# Side-chain swaps in a minibinder against a YCII-related domain

The binder covers one face of a helix in a YCII-related domain-containing protein from Bacillales, along with the loop and strand that follow it and a polar patch near the C-terminal end of the sequence shown. This surface offers nonpolar side chains, exposed backbone and charges of both signs.

Target sequence: MRFMMIVRATEDSEAGVLPSAEQLDAMMRYNMELARAGVLLAADGLHPSSGAIRISYPEPGGKPKITDGPFTEAKELIAGYTLIEVKTREEAIEWAKRMPDPHGFGAGQIELRQVFEPTDLTQDPEAQAKQYEMREHIQRQNP

Starting binder sequence: GRELLREIRAMGRKAMREGTPMMQAFMLVFMKLRRAVKDGRITPDQRQRLVDKIFELYAKYGEDYRPFMRDLEKAIREVLR

Modelled complex:
Amino acid sequence: MRFMMIVRATEDSEAGVLPSAEQLDAMMRYNMELARAGVLLAADGLHPSSGAIRISYPEPGGKPKITDGPFTEAKELIAGYTLIEVKTREEAIEWAKRMPDPHGFGAGQIELRQVFEPTDLTQDPEAQAKQYEMREHIQRQNP
Amino acid sequence: GRELLREIRAMGRKAMREGTPMMQAFMLVFMKLRRAVKDGRITPDQRQRLVDKIFELYAKYGEDYRPFMRDLEKAIREVLR
Repeated sequence: MRFMMIVRATEDSEAGVLPSAEQLDAMMRYNMELARAGVLLAADGLHPSSGAIRISYPEPGGKPKITDGPFTEAKELIAGYTLIEVKTREEAIEWAKRMPDPHGFGAGQIELRQVFEPTDLTQDPEAQAKQYEMREHIQRQNP
Repeated sequence: GRELLREIRAMGRKAMREGTPMMQAFMLVFMKLRRAVKDGRITPDQRQRLVDKIFELYAKYGEDYRPFMRDLEKAIREVLR
């Protein structure tokens, strides 16, 4: 089972305030624990939404609409992500509860979401197999 | 086995040249070991033994790369026999 721990943005992170050296170190040690347990797939921070775009599809079959950031409601924005693979949902919850405050100031929020597997998206065994093969191929190209 | 040892050795040499903190280098090695288990190149038990050994050697040598890498290479050969 794969889960994404989504770090929500804050007003400070959207303004470009970086984590302290102490918070970066705490997050590094946490990521080391995930890697040591063999559950870590990926983890990264994201730039503020000031450099982002949104692409929307207001009309079926029509041209997409592009909206430049920054965007409002910082707590609805994403500042980082951590992707893990675990045996049970309970394991994913325990790992999420162990993450140190990713912003270091008590304003942070982490959202835990289960990632779709090919078996969740289709009942066609050949389509499932192709999606698993593509995932494995992508993973082999990313050290 | 021998390909994995070469990969880990190359990662260690790069970290030494660049002065990379060992904890950062270990994270990359652990992710490579995870992939090696998934690919069937090593067993989960072999992975765990190597992970535990890396922590043991770090406790013994700290950031002293030369004796660390010497003993790590020896341990990899023994675990993957």

The binder has 81 residues and meets the target with its second and third helices. Every structure and effect described here is predicted, and none rests on a binding measurement. Each variant carries one swap and is compared with the template, meaning the best design up to that point. The starting binder is the first template.

## M27I

M27, on binder helix 2, lies against target N31, M32 and L40. The binder is changed by M27I, and what follows for predicted binding is enhancement.

I27 keeps target N31 and M32 and trades L40 for A35, while binder M31 picks up the contact with L40. A branched, less flexible side chain may sit more snugly on the target helix. M27I is carried into the template.

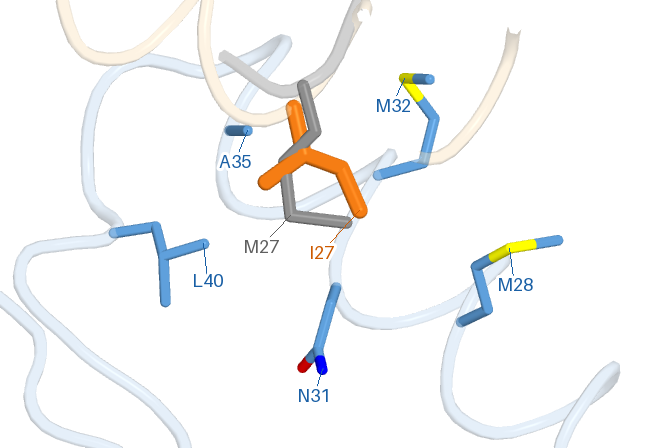
M27I is shown with the old side chain in gray, the new one in orange, and target M28, N31, M32, A35 and L40 in blue. In every panel, a dashed line is a polar contact in that particular model; the text follows the consensus of the predictions, so the two can differ.

## I27Y

This swap puts an aromatic ring where the template's I27 meets target N31, M32 and A35. The binder bearing I27Y is predicted to engage the target less tightly than the template does.

Y27 rests only on target L40. Binder V51 gains contact with target R36, but binder R34 stops packing against target G38, and binder K38 loses a salt bridge to target E85. The ring probably fits poorly against the helix and shifts its neighbors. I27 stays.

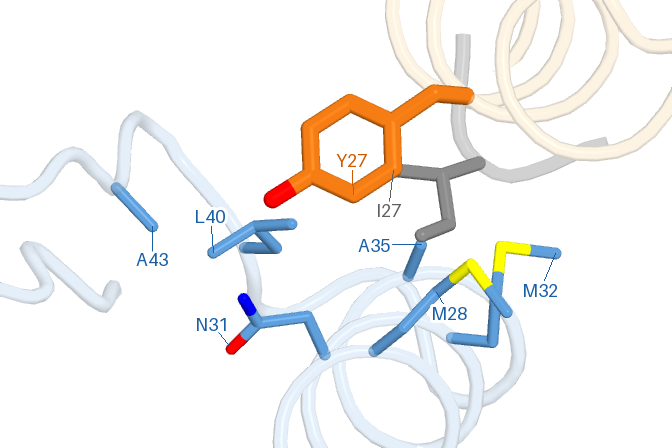
I27Y is shown with target M28, N31, M32, A35, L40 and A43.

## D39E

D39, on binder helix 2, forms a salt bridge with target R140 and sits near the like charge of target E136. Given D39E, modelled binding stays about level.

The longer E39 only grazes target R140, while binder R35 gains a hydrogen bond to the backbone of target P143. These changes may offset each other, or the salt bridge may contribute little. The template keeps D39.

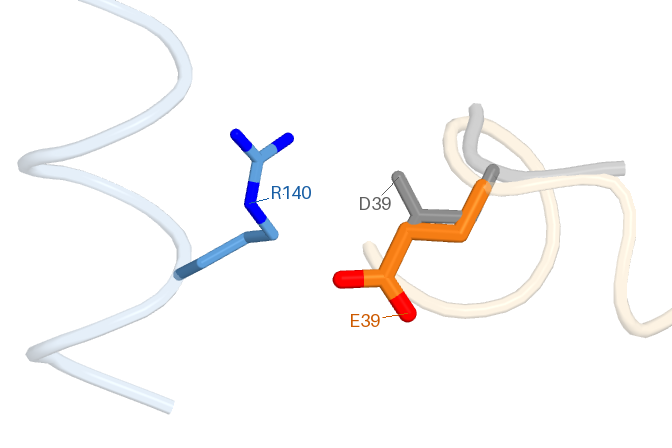
D39E is shown beside target R140.

## R35Q

R35, on binder helix 2, makes a salt bridge to target E136 and a hydrogen bond to Q139, close to the target's positive R140. All told, the R35Q variant is expected to bind much as the template does.

Q35 has only glancing contact with these residues. Losing an attraction and a repulsion together plausibly leaves the balance unchanged. The swap is not adopted.

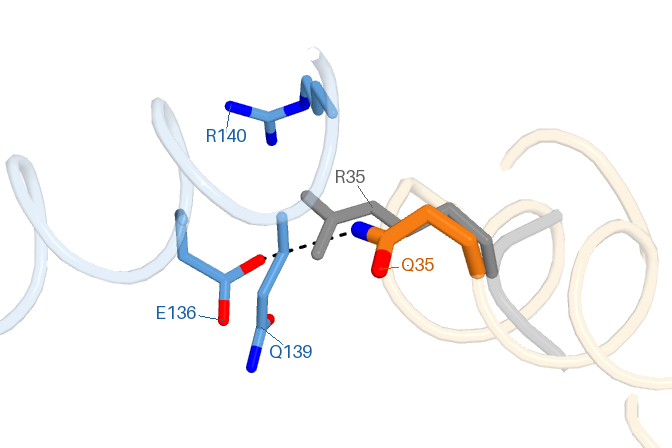
R35Q is shown with target E136, Q139 and R140.

## I27V

Valine keeps the branching of binder I27, which touches target N31, M32 and A35, but has one carbon fewer. The I27V variant is computed to be a looser binder than the template.

V27 still meets target M32 and A35 but no longer reaches N31. Branching alone seems insufficient, and isoleucine's extra carbon probably helps fill the space. The template is unchanged.

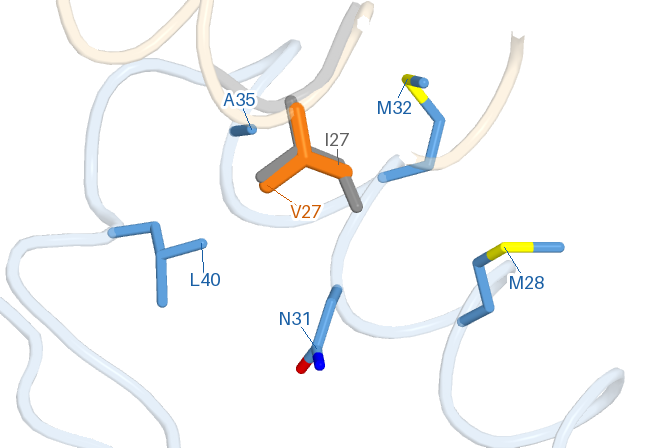
I27V is shown with target M28, N31, M32, A35 and L40.

## F26I

F26, on binder helix 2, leans on target M32. With F26I, predicted affinity improves over the template.

I26 touches the same methionine, so the contacts alone do not explain the gain. A compact aliphatic side chain may be easier to accommodate here than a ring. The template now carries M27I+F26I.

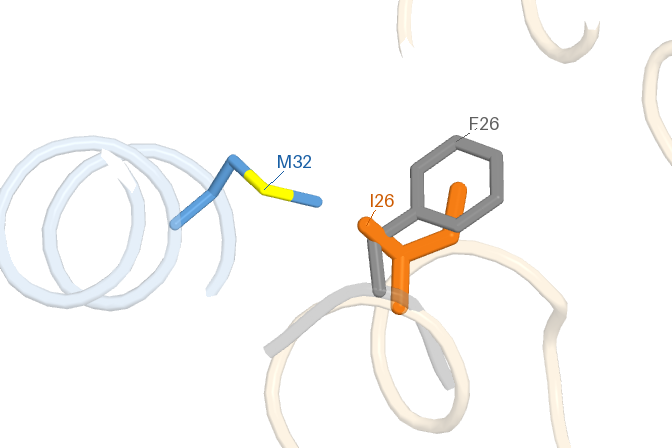
F26I is shown beside target M32.

## M23I

M23, on binder helix 2, spans target M28, R29 and M32. Changing the binder by M23I has no net effect on predicted binding.

I23 keeps the same partners, and binder Q24 and I27 both gain contact with target M28. Isoleucine appears to cover this nonpolar patch about as well as methionine, and the added contacts bring no evident benefit. M23 remains in the template.

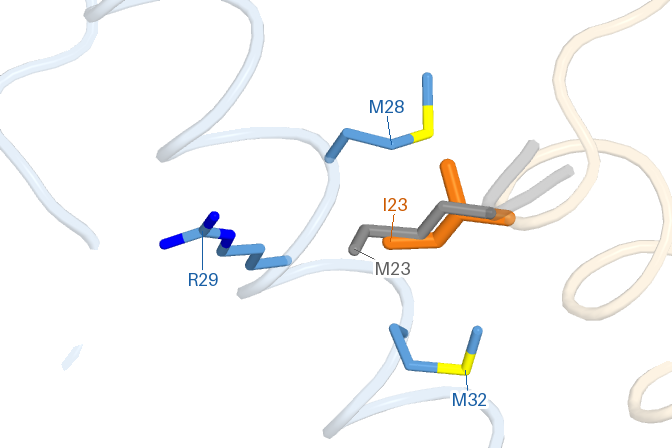
M23I is shown with target M28, R29 and M32.

## I26Y

Binder I26, which sits against target M32, becomes tyrosine. The binder bearing I26Y is modelled to engage the target far less tightly than the template does.

Y26 holds no consistent contact with the target. Phenylalanine does reach target M32 from this position, so the ring alone is unlikely to be the whole cause. The hydroxyl adds length and polarity, which may turn the side chain away from the methionine. I26 is kept.

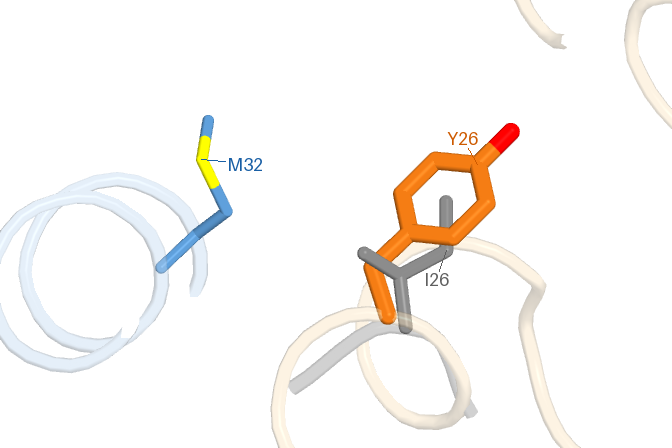
I26Y is shown beside target M32.

## I27K

In the current template, I27 contacts target N31 and M32. Given I27K, predicted binding drops.

K27 retains those partners and also reaches target L40, so lost contact is not the explanation. Lysine's hydrocarbon stem can pack much like methionine, but placing its charged tip by a largely nonpolar surface probably costs favorable interactions with water. The template keeps I27.

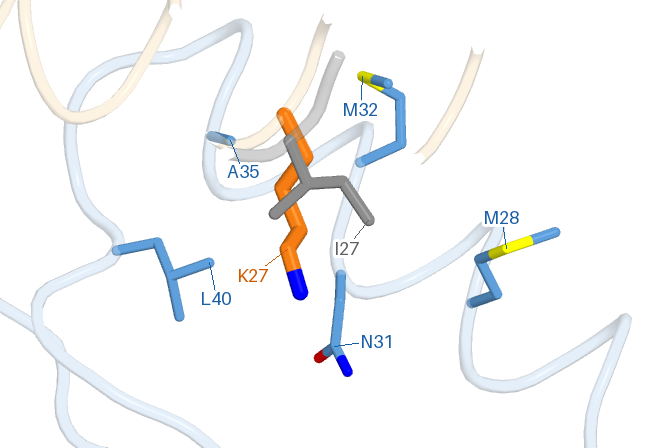
I27K is shown with target M28, N31, M32, A35 and L40.

## R47L

R47, on binder helix 3, donates a hydrogen bond to the backbone of target R36, near the end of the target helix. All told, the R47L variant is predicted to bind far more weakly than the template.

The variant cannot be placed reliably on the target, so its contacts are unknown. Backbone carbonyls at a helix's C-terminal end are good partners for a positive hydrogen-bond donor, and leucine's inability to serve as one is a likely cause. R47 stays.

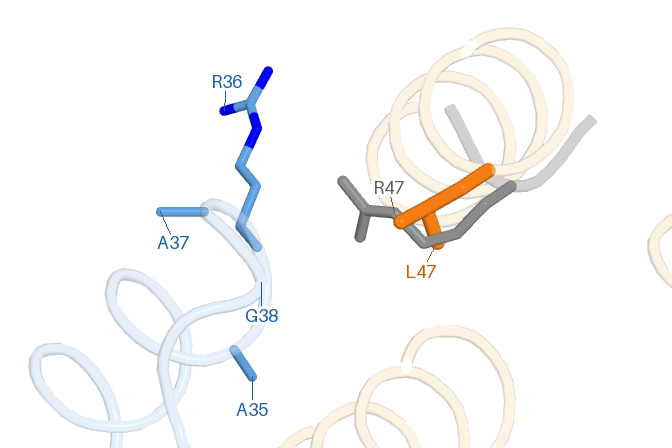
R47L is shown with target A35, R36, A37 and G38.

## R47H

Histidine, shorter but still polar, replaces the binder arginine that bonds to the backbone of target R36. The prediction for R47H is a looser binder than the template.

H47 makes no lasting contact with the target. Although histidine can donate a hydrogen bond, it probably lacks the reach, and it is mostly uncharged at neutral pH. The swap is set aside.

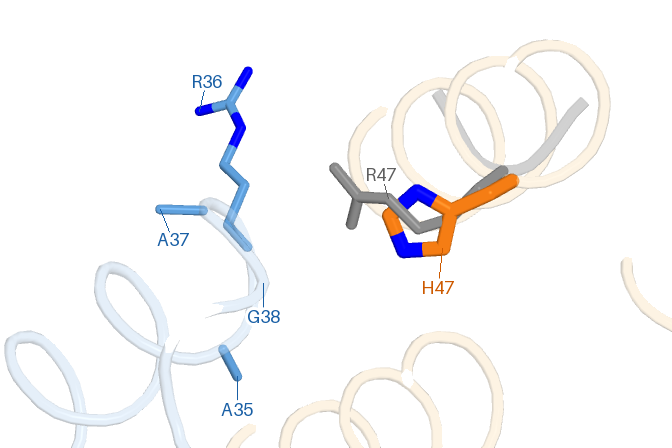
R47H is shown with target A35, R36, A37 and G38.

## F30Y

F30, on binder helix 2, lies across target M32, A35 and R36. With F30Y, computed affinity is greatly diminished versus the template.

No dependable model of the bound state emerges. Since the swap adds only a hydroxyl, a reasonable inference is that the ring occupies a close-fitting site with neither room nor a partner for a polar tip. F30 is retained.

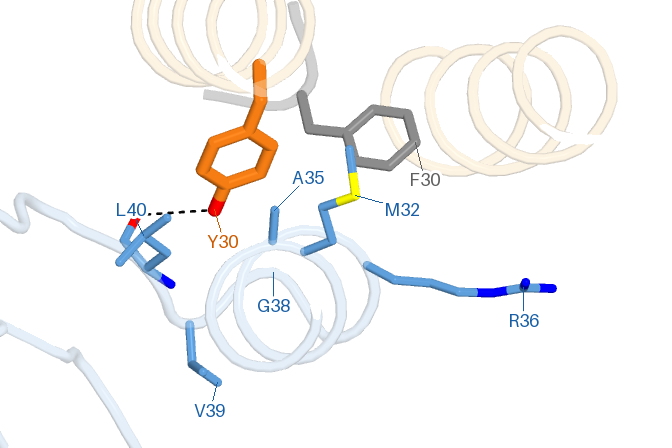
F30Y is shown with target M32, A35, R36, G38, V39 and L40.

## I27N

The binder is changed by I27N, which sets a small amide where isoleucine meets target N31 and M32. What follows for predicted binding is severe impairment.

How this variant would sit on the target is uncertain. Asparagine offers little nonpolar surface and is costly to bury without hydrogen-bond partners, which probably makes it a poor neighbor for target M32. The template is unchanged.

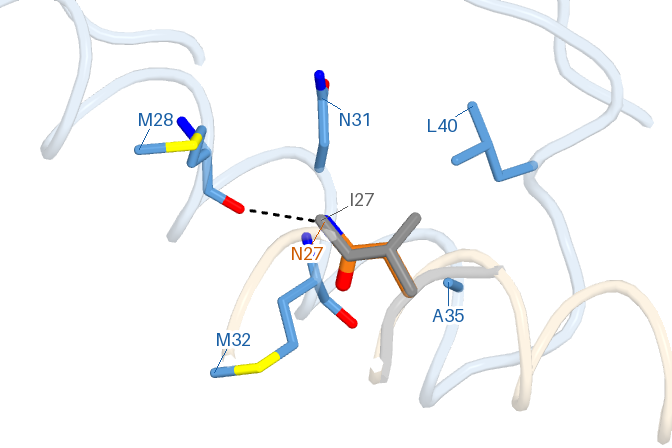
I27N is shown with target M28, N31, M32, A35 and L40.

## I27W

Tryptophan takes the place of binder I27 beside target N31 and M32. The binder bearing I27W is expected to engage the target far less tightly than the template does.

The prediction gives no trustworthy arrangement of the complex. The indole may be too bulky to fit between the helices, in line with the milder loss for tyrosine. Size and shape seem to matter here as well as nonpolar character. I27 stays.

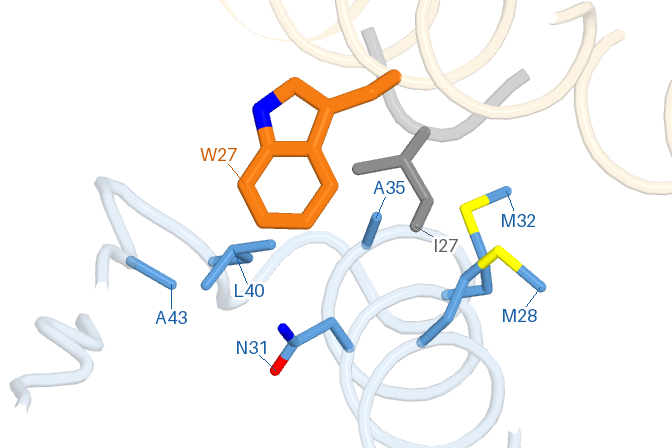
I27W is shown with target M28, N31, M32, A35, L40 and A43.

## R47F

Binder R47, hydrogen-bonded to the backbone of target R36, becomes phenylalanine. Given R47F, modelled binding drops.

F47 merely brushes target A35, R36 and G38, and binder Q24 gains contact with target M28. Like leucine and histidine, the ring apparently cannot replace arginine's long polar link to the backbone. The template keeps R47.

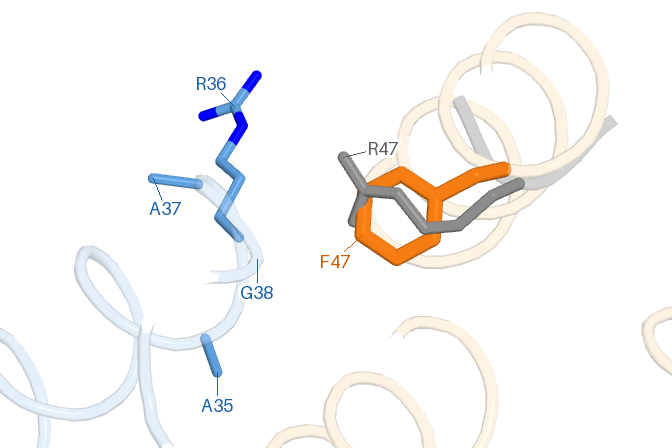
R47F is shown with target A35, R36, A37 and G38.

## R34N

R34, on binder helix 2, hydrogen-bonds to the backbone of target G38, lies along target G38 and L41, and forms a salt bridge with target E85. All told, the R34N variant is predicted to bind more weakly than the template.

N34 still touches target G38 and finds a hydrogen bond to the backbone of target A35, while binder Q24 gains contact with target M28. These apparently do not make up for losing target L41 and E85, which the long, charged arginine can reach. R34 is kept.

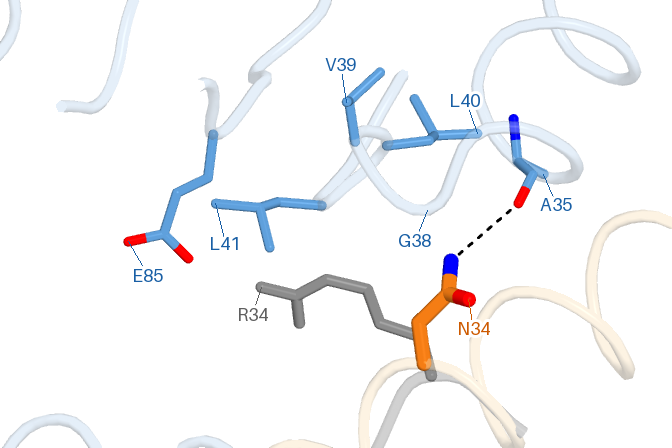
R34N is shown with target A35, G38, V39, L40, L41 and E85.

## R35Q on the M27I+F26I template

With F26I in place, binder R35 still pairs with target E136, bonds to target Q139 and lies near target R140. The R35Q variant is computed to bind on par with this template.

Q35 again only skims that patch, and binder Q24 gains contact with target M28. Similar results in both backgrounds suggest that arginine's polar contacts here bring little net benefit. R35 remains.

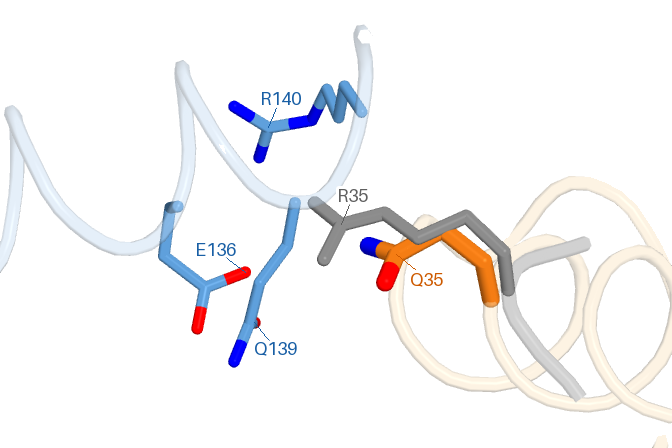
R35Q is shown beside target E136, Q139 and R140.

## M23Y

Binder M23, in contact with target M28, R29 and M32, becomes tyrosine. With M23Y, predicted affinity is diminished versus the template.

Y23 keeps target M28 and M32 but loses R29, and binder F30 also loses its contact with target M32. The rigid ring may disturb packing around that methionine in a way that the aliphatic side chains do not. The template keeps M23.

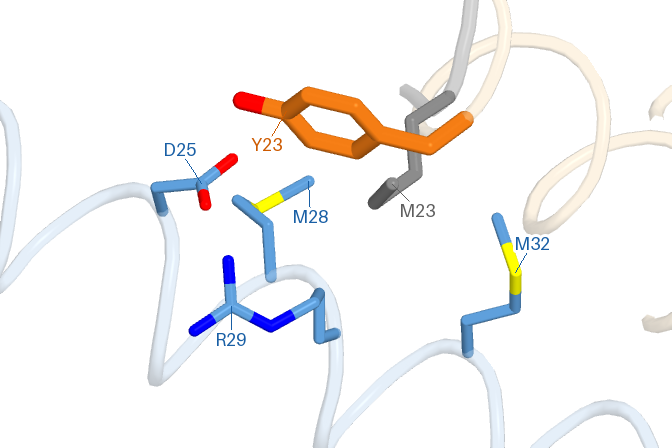
M23Y is shown with target D25, M28, R29 and M32.

## F55M

F55, on binder helix 3, rests against target M32 and R36. The binder is changed by F55M, and what follows for predicted binding is a large enhancement.

M55 touches only target R36, and binder R35 gains packing against target R140. These contacts do not readily explain so large an effect. Flexible methionine may follow the stem of target R36 better than a ring, or may ease crowding near target M32. F55M joins the template.

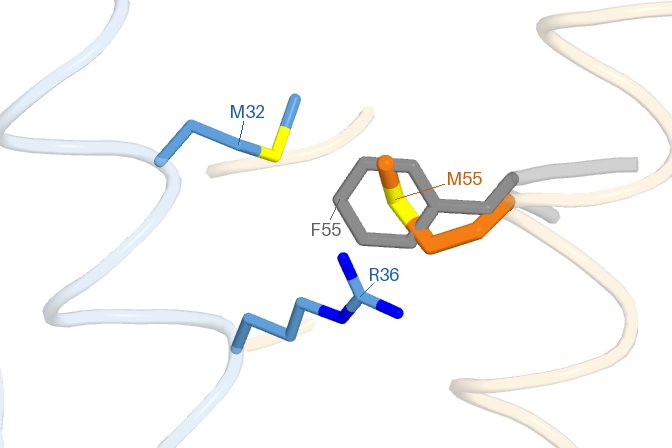
F55M is shown with target M32 and R36.

## The resulting design

The best design of the series is F26I+M27I+F55M. It is predicted to bind far better than the starting binder, and its interface is modelled with confidence.

Final binder sequence: GRELLREIRAMGRKAMREGTPMMQAIILVFMKLRRAVKDGRITPDQRQRLVDKIMELYAKYGEDYRPFMRDLEKAIREVLR

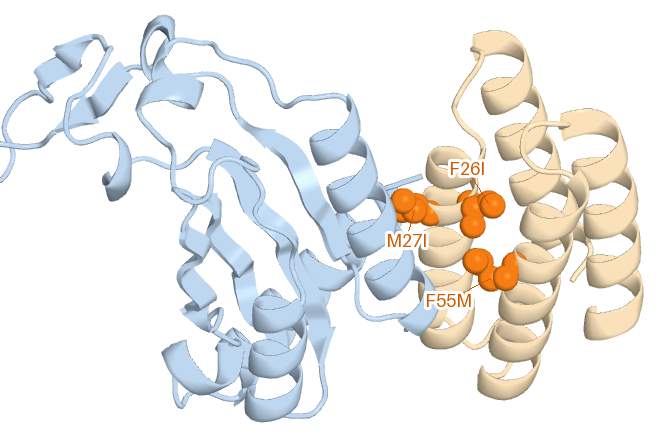
The whole final complex is shown with the target in pale blue, the binder in pale orange, and the side chains that differ from the start as orange spheres.

## What this target wants from a binder

The predictions favor closely fitted nonpolar packing around target M32 and A35, supplied by binder positions 23, 26, 27 and 30. Methionine and isoleucine serve about equally at 23, isoleucine is the best of those tried at 26 and 27, and phenylalanine is strongly preferred to tyrosine at 30. At binder position 55, beside target R36, methionine is strongly preferred to phenylalanine.

They also favor long, positive hydrogen-bond donors where the target helix ends. Binder R47 reaches the backbone of target A35 and R36, and binder R34 reaches the backbone of target G38 and the charge of target E85. Binder positions 35 and 39, facing the target's C-terminal patch, tolerate glutamine and glutamate respectively without clear gain or loss.

On the binder, the predictions argue against tyrosine at 23, 26, 27 or 30, against smaller, polar, charged or aromatic replacements for I27, and against giving up the arginines at 34 and 47. Added contacts alone are a poor guide to predicted affinity on this surface, where the size, shape and polarity of each side chain appear to matter more.